# A nanobody against acetolactate synthase, step by step

The target was acetolactate synthase from Rhodobacterales: MTAPDLSAQETAAVALPSGLVVNYLDRIDESPTWRYRYIAPALDEDAVDFAAVAEDMEVLCATHALPQLQHDGRSPERIIVSLMSEKLDFGVMSPEVRQFFESYRVEDNLCIWEVF

The starting nanobody, numbered sequentially along its chain, was: EVQLQASGGGLVQAGGSLRLSCAASGRTLSIGNRAWFRQAPGKEREFVTAISWSGGSTSYTDSVKGRFTISRDNAKNTVYLEMNSLKPEDTAVYYCATFYSRNLAAPDAFPEFVYWGQGTQVTVSS

Co-folded model of the target and the binder:
């Protein structure tokens, strides 16, 4: 039996509509809210399009976070997506790390951007 | 590295005006939204106002709407707070902050994503 060619460095990188590449980091259960955290090193570049990053986070909610929670039998009411230019422990603020975030209300199996 | 320096505080009589400034240092700065928070003695820090990274959108808490104006000068990487018709209730340490969300009210709801700088004291006497 031939062993599959598995690389320990290959992670589930997600290519987004803007061309940004993110790696899923983890999720945090704060039911009925769930937090999904991702790493995207390109966020440290001066040319980053803030509006495009916000759209990418909606895609992450709709195509990765919500489907994963539903597959696991969860019923979230809110999903918070965050993208970090490098890894931070949850709750740590760093002036050197950009952390983009958006909150989505889950209705009818859709991620709906929350505006207050 | 990013540092946020709030300045321009002082003592002013009720009805007076002050202008606060918040300068940010570092080259990563132009896409960050800015916010002002304030904390009065014995009270929790509260959201005052925010401005988008482009300067095109603003948000104000109700108690300051019509009296305070936030603006930004991205060439100087500086945010201003013009405070008019000041009241003793406005007495507080004012903090500026940065955050990265399209929702300008997000810093009130999600303080864990907000980086705060040093504050400046505003004292309004009756």
């Amino acid at each position: 039996m031939t062993a599959p060619d598995l690389s320990a460095q290959e992670t589930a990188a997600v290519a987004l509509p803007s061309g940004l590449v993110v790696n899923y980091l983890d999720r945090i259960d704060e039911s009925p809210t769930w937090r999904y955290r991702y790493i995207a090193p390109a966020l440290d570049e001066d040319a980053v399009d803030f509006a495009a990053v916000a759209e990418d986070m909606e895609v992450l909610c709709a195509t990765h976070a919500l489907p994963q929670l539903q597959h696991d039998g969860r019923s979230p009411e809110r999903i918070i997506v965050s993208l970090m230019s490098e890894k931070l422990d949850f709750g740590v603020m760093s002036p050197e790390v950009r952390q983009f975030f958006e909150s989505y209300r889950v209705e009818d199996n859709l991620c709906i951007w929350e505006v207050f | 590295e990013v540092q946020l320096q709030a300045s321009g505080g002082g003592l002013v009589q009720a009805g007076g005006s002050l202008r606060l400034s918040c300068a940010a240092s570092g080259r990563t700065l132009s896409i960050g939204n800015r916010a002002w928070f304030r904390q009065a003695p014995g009270k929790e820090r509260e959201f005052v106002t925010a401005i988008s990274w482009s300067g095109g959108s603003t948000s104000y808490t109700d108690s300051v709407k019509g009296r305070f104006t936030i603006s930004r000068d991205n060439a100087k990487n500086t945010v201003y707070l013009e405070m008019n018709s000041l009241k003793p209730e406005d007495t507080a340490v004012y903090y500026c902050a940065t955050f990265y969300s399209r929702n300008l009210a997000a810093p009130d709801a999600f303080p864990e994503f907000v980086y705060w700088g040093q504050g400046t004291q505003v004292t309004v006497s009756s």

All structures and binding effects described here were computed, not measured.

## The CDR3 loop and the target's strands

The first step made F113L and Y115D in the starting design, which served as the reference, meaning the best design so far. In CDR3, the binder's F113 had rested on target strand residues I80, S82, Q99 and F101, and its Y115 on the target's P95. The predicted effect on binding was a decrease. L113 reached only the target's F101, D115 stayed against P95, and binder T28 lost its hydrogen bond to target R98. A new salt bridge from binder R102 to target E102 apparently could not make up for removing two aromatic rings.

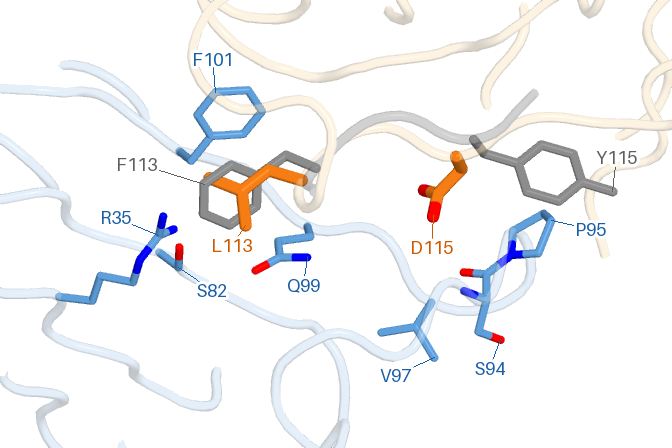
F113L and Y115D near target S82, P95, Q99 and F101, with old side chains gray, new ones orange and target residues blue. The close-ups each come from a single predicted structure, whose polar contacts are dashed; the text follows the consensus of the predictions, so the two can differ.

Step two paired R27H with R102M. The binder's R27 had only grazed target D46, whereas its R102 lay against target F50, A54 and W113 and hydrogen-bonded through its backbone to E102. The binder carrying both changes fell far short of the reference in predicted binding. It could not be placed reliably on the target. R102 had more contacts to lose, making it the likelier cause, though neither change was tested alone.

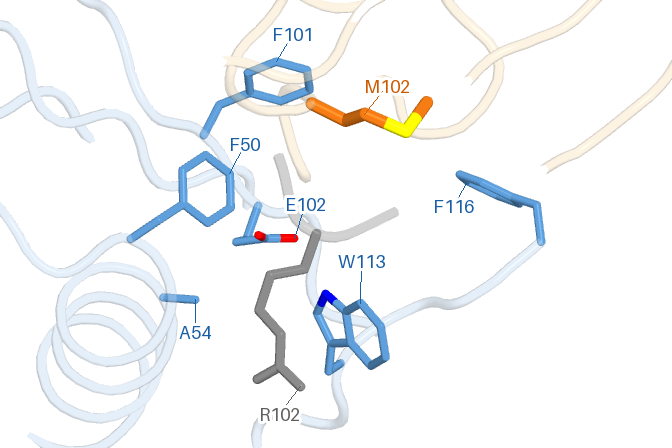
R102M, laid onto the reference pose, near target F50, A54, E102 and W113.

Step three combined Y100E, S101G and F113N. The binder's Y100 had touched target F50, R98, Q99 and F100 and paired backbone to backbone with F101. Its S101 hydrogen-bonded to the target's F101 backbone and E102, and its F113 covered the patch around I80. Built from the reference, this variant was predicted to be much the weaker binder. No dependable complex emerged, perhaps because two rings gave way to polar groups while glycine loosened the backbone.

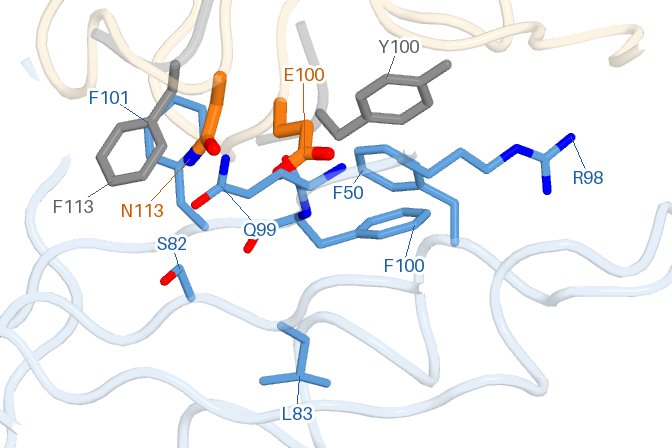
Y100E and F113N, laid onto the reference pose, near target F50, S82, Q99 and F101.

## Around the target's F50, R98 and F116

Step four made W53A, A105G and P111A. These binder residues had, respectively, leaned on target F50, leaned on F116 and brushed M93. The computed result was a large drop in binding, with no trustworthy pose to inspect. Adding a glycine and removing a proline may have made CDR3 too flexible.

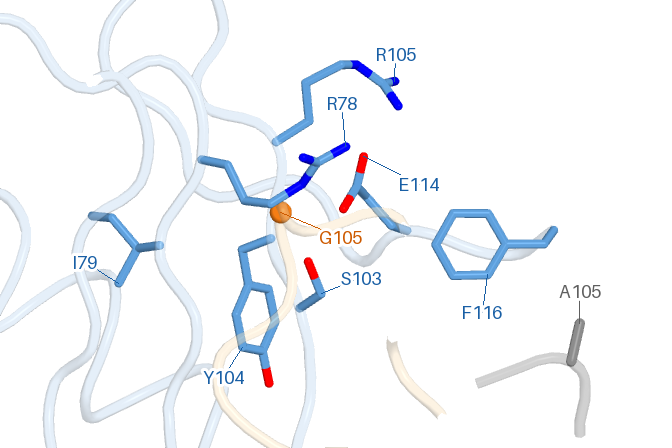
A105G, laid onto the reference pose, near target S103, E114 and F116.

Step five introduced T28N, S101R and A109P. The binder's T28 had lain against target R98 and bonded to it through the backbone, S101 had engaged target F101 and E102, and A109 had touched target F116. This binder greatly underperformed the reference in the prediction, and its placement was uncertain. Arginine may have been too bulky for the serine's site, or proline may have distorted the loop.

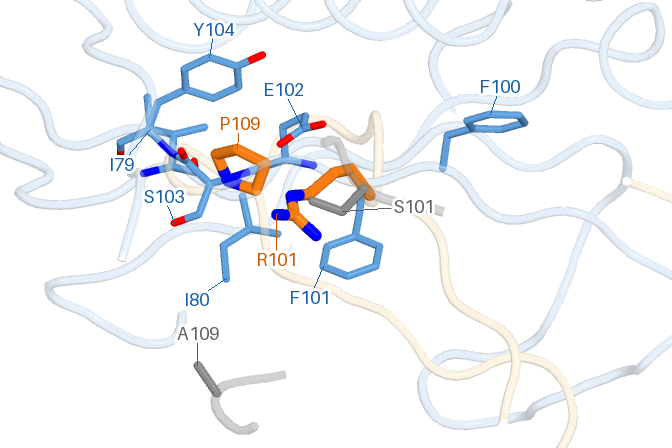
S101R and A109P, laid onto the reference pose, near target I80, F101 and E102.

Step six joined I31T in CDR1 with W53A in CDR2. The binder's I31 had touched target V48 and R98, and its W53 the target's F50. The variant was predicted to be the stronger binder and became the reference. T31 now hydrogen-bonded to target R98, as did binder Y100, while A53 and binder N33 both met target F50. Binder T28 lost its bond to R98, and Y100 its contact with Q99. A hydroxyl plausibly suited the arginine's polar end better than a hydrocarbon did, although the credit could not be divided. Evidently the large ring at position 53 was dispensable here.

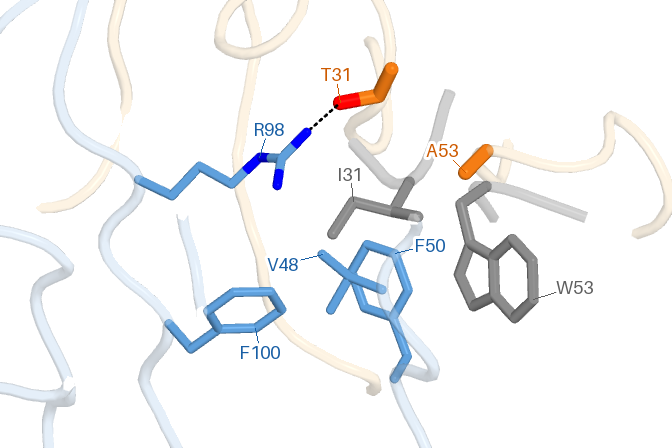
I31T and W53A near target V48, F50, R98 and F100.

## The strand pairing and its flanks

Step seven made Y100E and S101G in the new reference. The binder's Y100 had contacted target F50, R98 and F100, and together with S101 it hydrogen-bonded along the target's F101 and E102. The predicted effect was a steep decrease in binding. Again no reliable complex formed, this time with binder F113 intact. Glutamate might have attracted target R98, but that apparently could not replace what the ring and the serine together supplied.

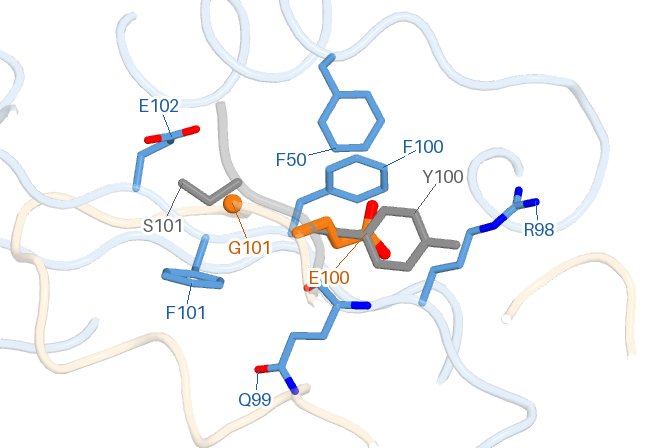
Y100E and S101G, laid onto the reference pose, near target F50, R98, F101 and E102.

Step eight tried Y100Q and S101G at the same strand contact, adding A105G where the binder had touched target F116. Carrying these changes, the binder ranked far below the reference in modelled binding and had no well-defined pose. Glutamine is neutral, so negative charge was probably not the whole explanation for step seven. Lost aromatic packing and added flexibility both remained candidates.

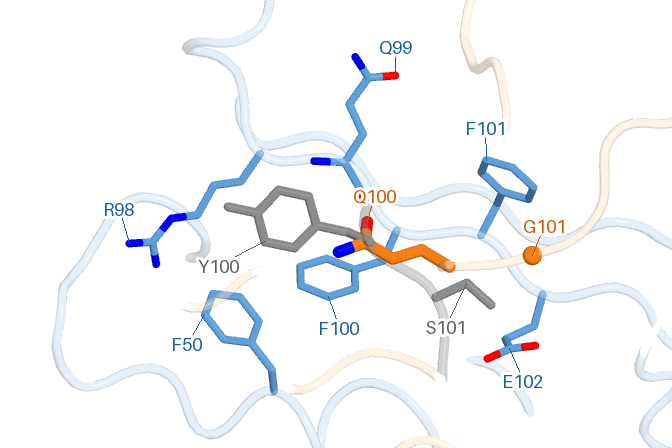
Y100Q and S101G near target F50, R98, F100, F101 and E102.

Step nine combined T28W and R102L. The binder's T28 had lain along target P95 through R98, and its R102 against target A54 and W113, with a backbone bond to E102. This variant was computed to be a far weaker binder than the reference, and its contacts could not be assigned. Tryptophan may have crowded the target loop. Leucine, like methionine earlier, also lacked arginine's reach and charge near the acidic E102.

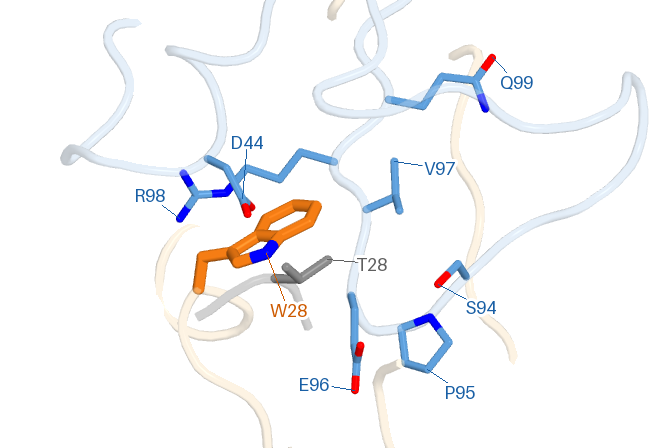
T28W, laid onto the reference pose, near target P95, E96, V97 and R98.

## The target's C-terminal residues and the CDR1 edge

Step ten made N103T and F110L. The binder's N103 had hydrogen-bonded to the backbone of target E114, and its F110 had nestled among target I80, F101, S103 and F116. Predicted binding decreased. T103 kept the E114 bond and added others to target E102 and W113, but L110 touched only F101. Elsewhere, binder W116 met target M93, while binder T28, N33 and A106 lost their respective contacts with V97, F50 and F101. The lost packing seemed to outweigh the extra hydrogen bonds.

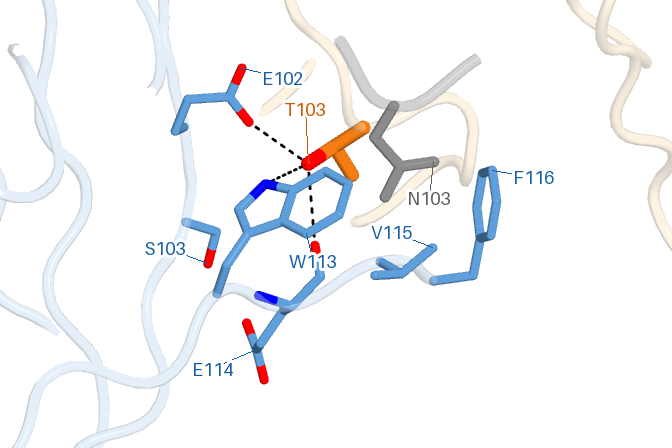
N103T near target E102, W113, E114 and F116.

Step eleven paired R27K with A105P. The binder's R27 had bonded to the backbone of target D44 while sitting near the like-charged R98, and its A105 had rested on target F116. The resulting binder trailed the reference badly in predicted binding, with no credible placement. Lysine preserved the charge, so suspicion fell more on proline, which restricts the backbone and removes its amide hydrogen.

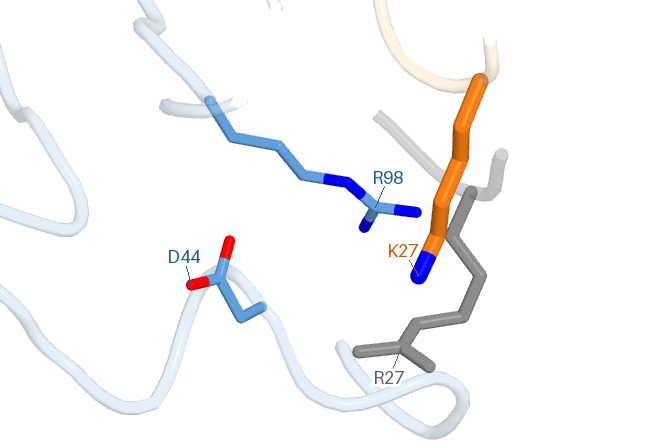
R27K near target D44 and R98.

## CDR3 from Y100 to F113

Step twelve made Y100D and P111G. The binder's Y100 had spanned target F50, R98 and F100, whereas its P111 had no lasting target contact. The modelled effect was a large loss of binding, and the pose was unresolved. Aspartate was probably too short and polar to stand in for tyrosine, though losing the proline may also have unsettled the loop.

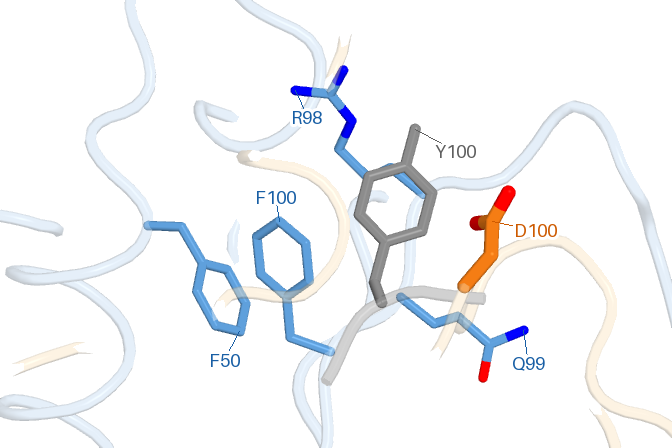
Y100D near target F50, R98, Q99 and F100.

Step thirteen introduced S101N, R102Y and F113W. The binder's S101 had bonded to target F101 and E102, its R102 had lain on A54 and W113, and its F113 on I80, S82, Q99 and F101. This binder was predicted to perform far worse than the reference. No convincing complex was found. All three replacements were bulkier or broader, so crowding was a reasonable guess.

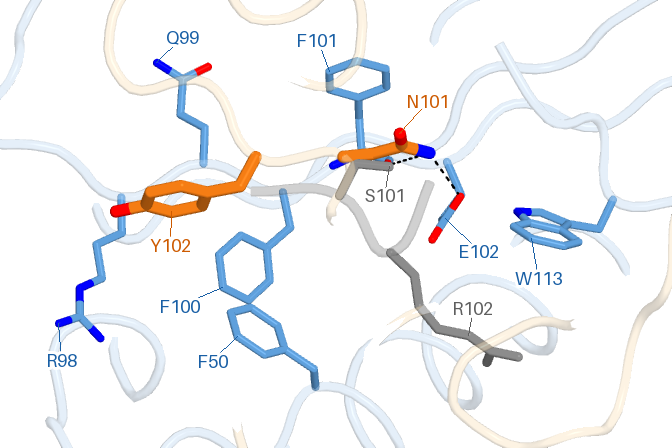
S101N and R102Y near target F50, F101, E102 and W113.

Step fourteen combined T31I, Y100F and E112D. The binder's T31 and Y100 had both hydrogen-bonded to target R98, and its E112 had formed a salt bridge with target R35. The variant came out as much the weaker binder in the computation, without a settled pose. Removing two hydroxyls may have deprived R98 of partners, while the shorter aspartate may have struggled to reach R35.

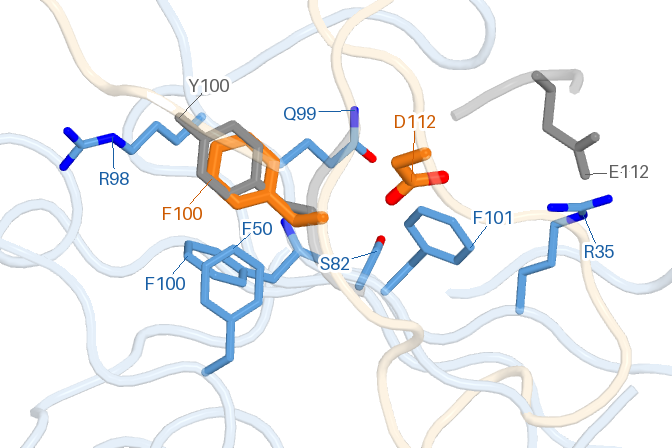
Y100F and E112D, laid onto the reference pose, near target R35, F50, R98 and F101.

## The target's loops and the face around F101

Step fifteen made R27K, A105N and V114I. The binder's R27 had bonded to the target's D44 backbone close to R98, its A105 had touched F116, and its V114 had skimmed M93. The predicted effect on binding was an increase, and this variant became the reference.

K27 kept the D44 bond, formed a salt bridge with target D46 and lay against R98. N105 stayed on target F116 and added a hydrogen bond to its backbone, while I114 still only skimmed M93. Binder Y115 gained bonds to the backbone of target V97 and Q99, and binder T28 traded contacts with E96 and V97 for a bond to the P95 backbone. These polar links probably helped, though no single change could be credited. The presence of R27K here also pointed further toward proline as the trouble in step eleven.

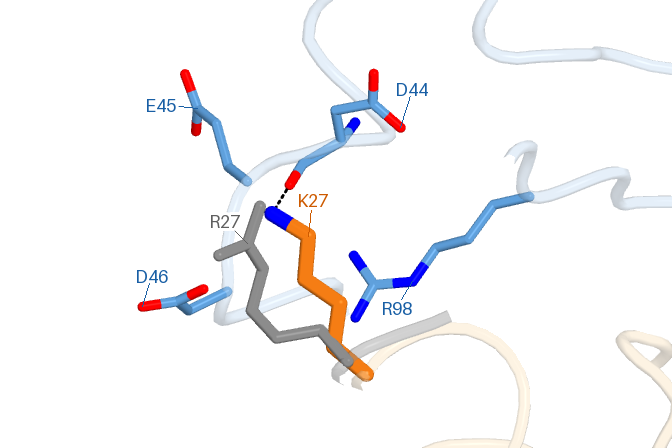
R27K near target D44, E45, D46 and R98.

Step sixteen tried F99V, F110M and F113Y. The binder's F99 had made glancing contact with target F50 and F101, while its F110 and F113 together covered target I80, F101 and their neighbours. The binder with these changes fell far behind the reference in predicted binding and could not be positioned with confidence. Methionine may have filled the site less well than a flat ring, and tyrosine's hydroxyl may have lacked room. An effect of V99 on loop shape was also possible.

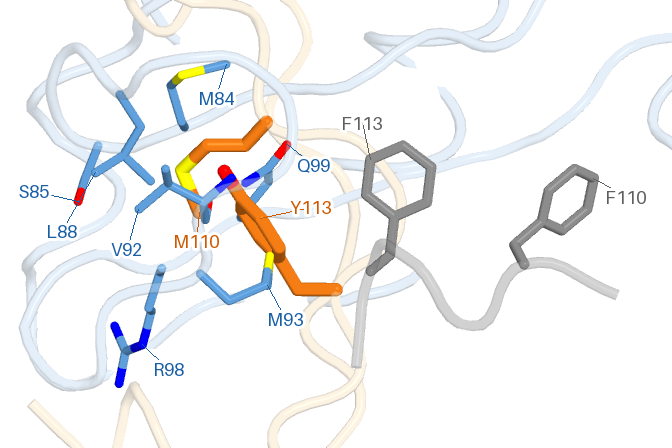
F110M and F113Y, laid onto the reference pose, near target M84, M93, R98 and Q99.

## What the target asked of a binder

The best design carried I31T and W53A from step six, plus R27K, A105N and V114I from step fifteen. It was predicted to bind far better than the start, with a confidently modelled interface.

Its sequence was: EVQLQASGGGLVQAGGSLRLSCAASGKTLSTGNRAWFRQAPGKEREFVTAISASGGSTSYTDSVKGRFTISRDNAKNTVYLEMNSLKPEDTAVYYCATFYSRNLNAPDAFPEFIYWGQGTQVTVSS

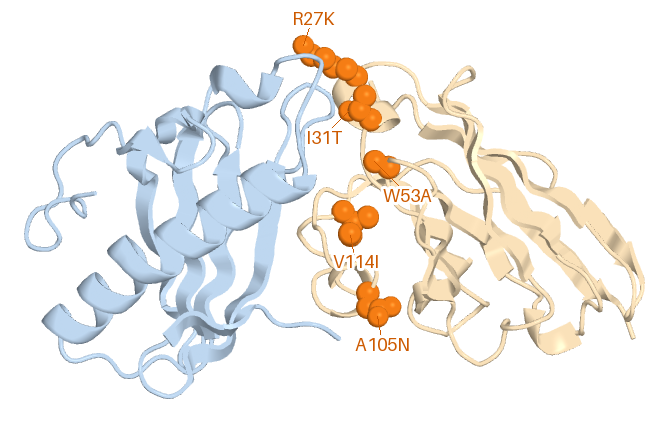
The whole final complex, with the target pale blue, the binder pale orange and side chains that differ from the start as orange spheres.

The predictions favored keeping the core of CDR3. That meant tyrosine at binder position 100, to pack on target F50 and F100 and bond to R98, a small serine at 101 against the target strand, and arginine at 102 reaching A54 and W113. They also favored phenylalanines at 110 and 113 over target I80 and F101, and glutamate at 112 opposite target R35.

The predicted gains came around that core, with side chains that offered specific polar partners: lysine at 27 for target D44 and D46, threonine at 31 for R98, and asparagine at 105 for the F116 backbone. Alanine sufficed at 53.

The predictions disfavored variants that replaced the core aromatic residues, enlarged S101, exchanged R102, or put new glycines or prolines into CDR3. Because every step bundled several changes, these preferences were firmer for the combinations than for any one position.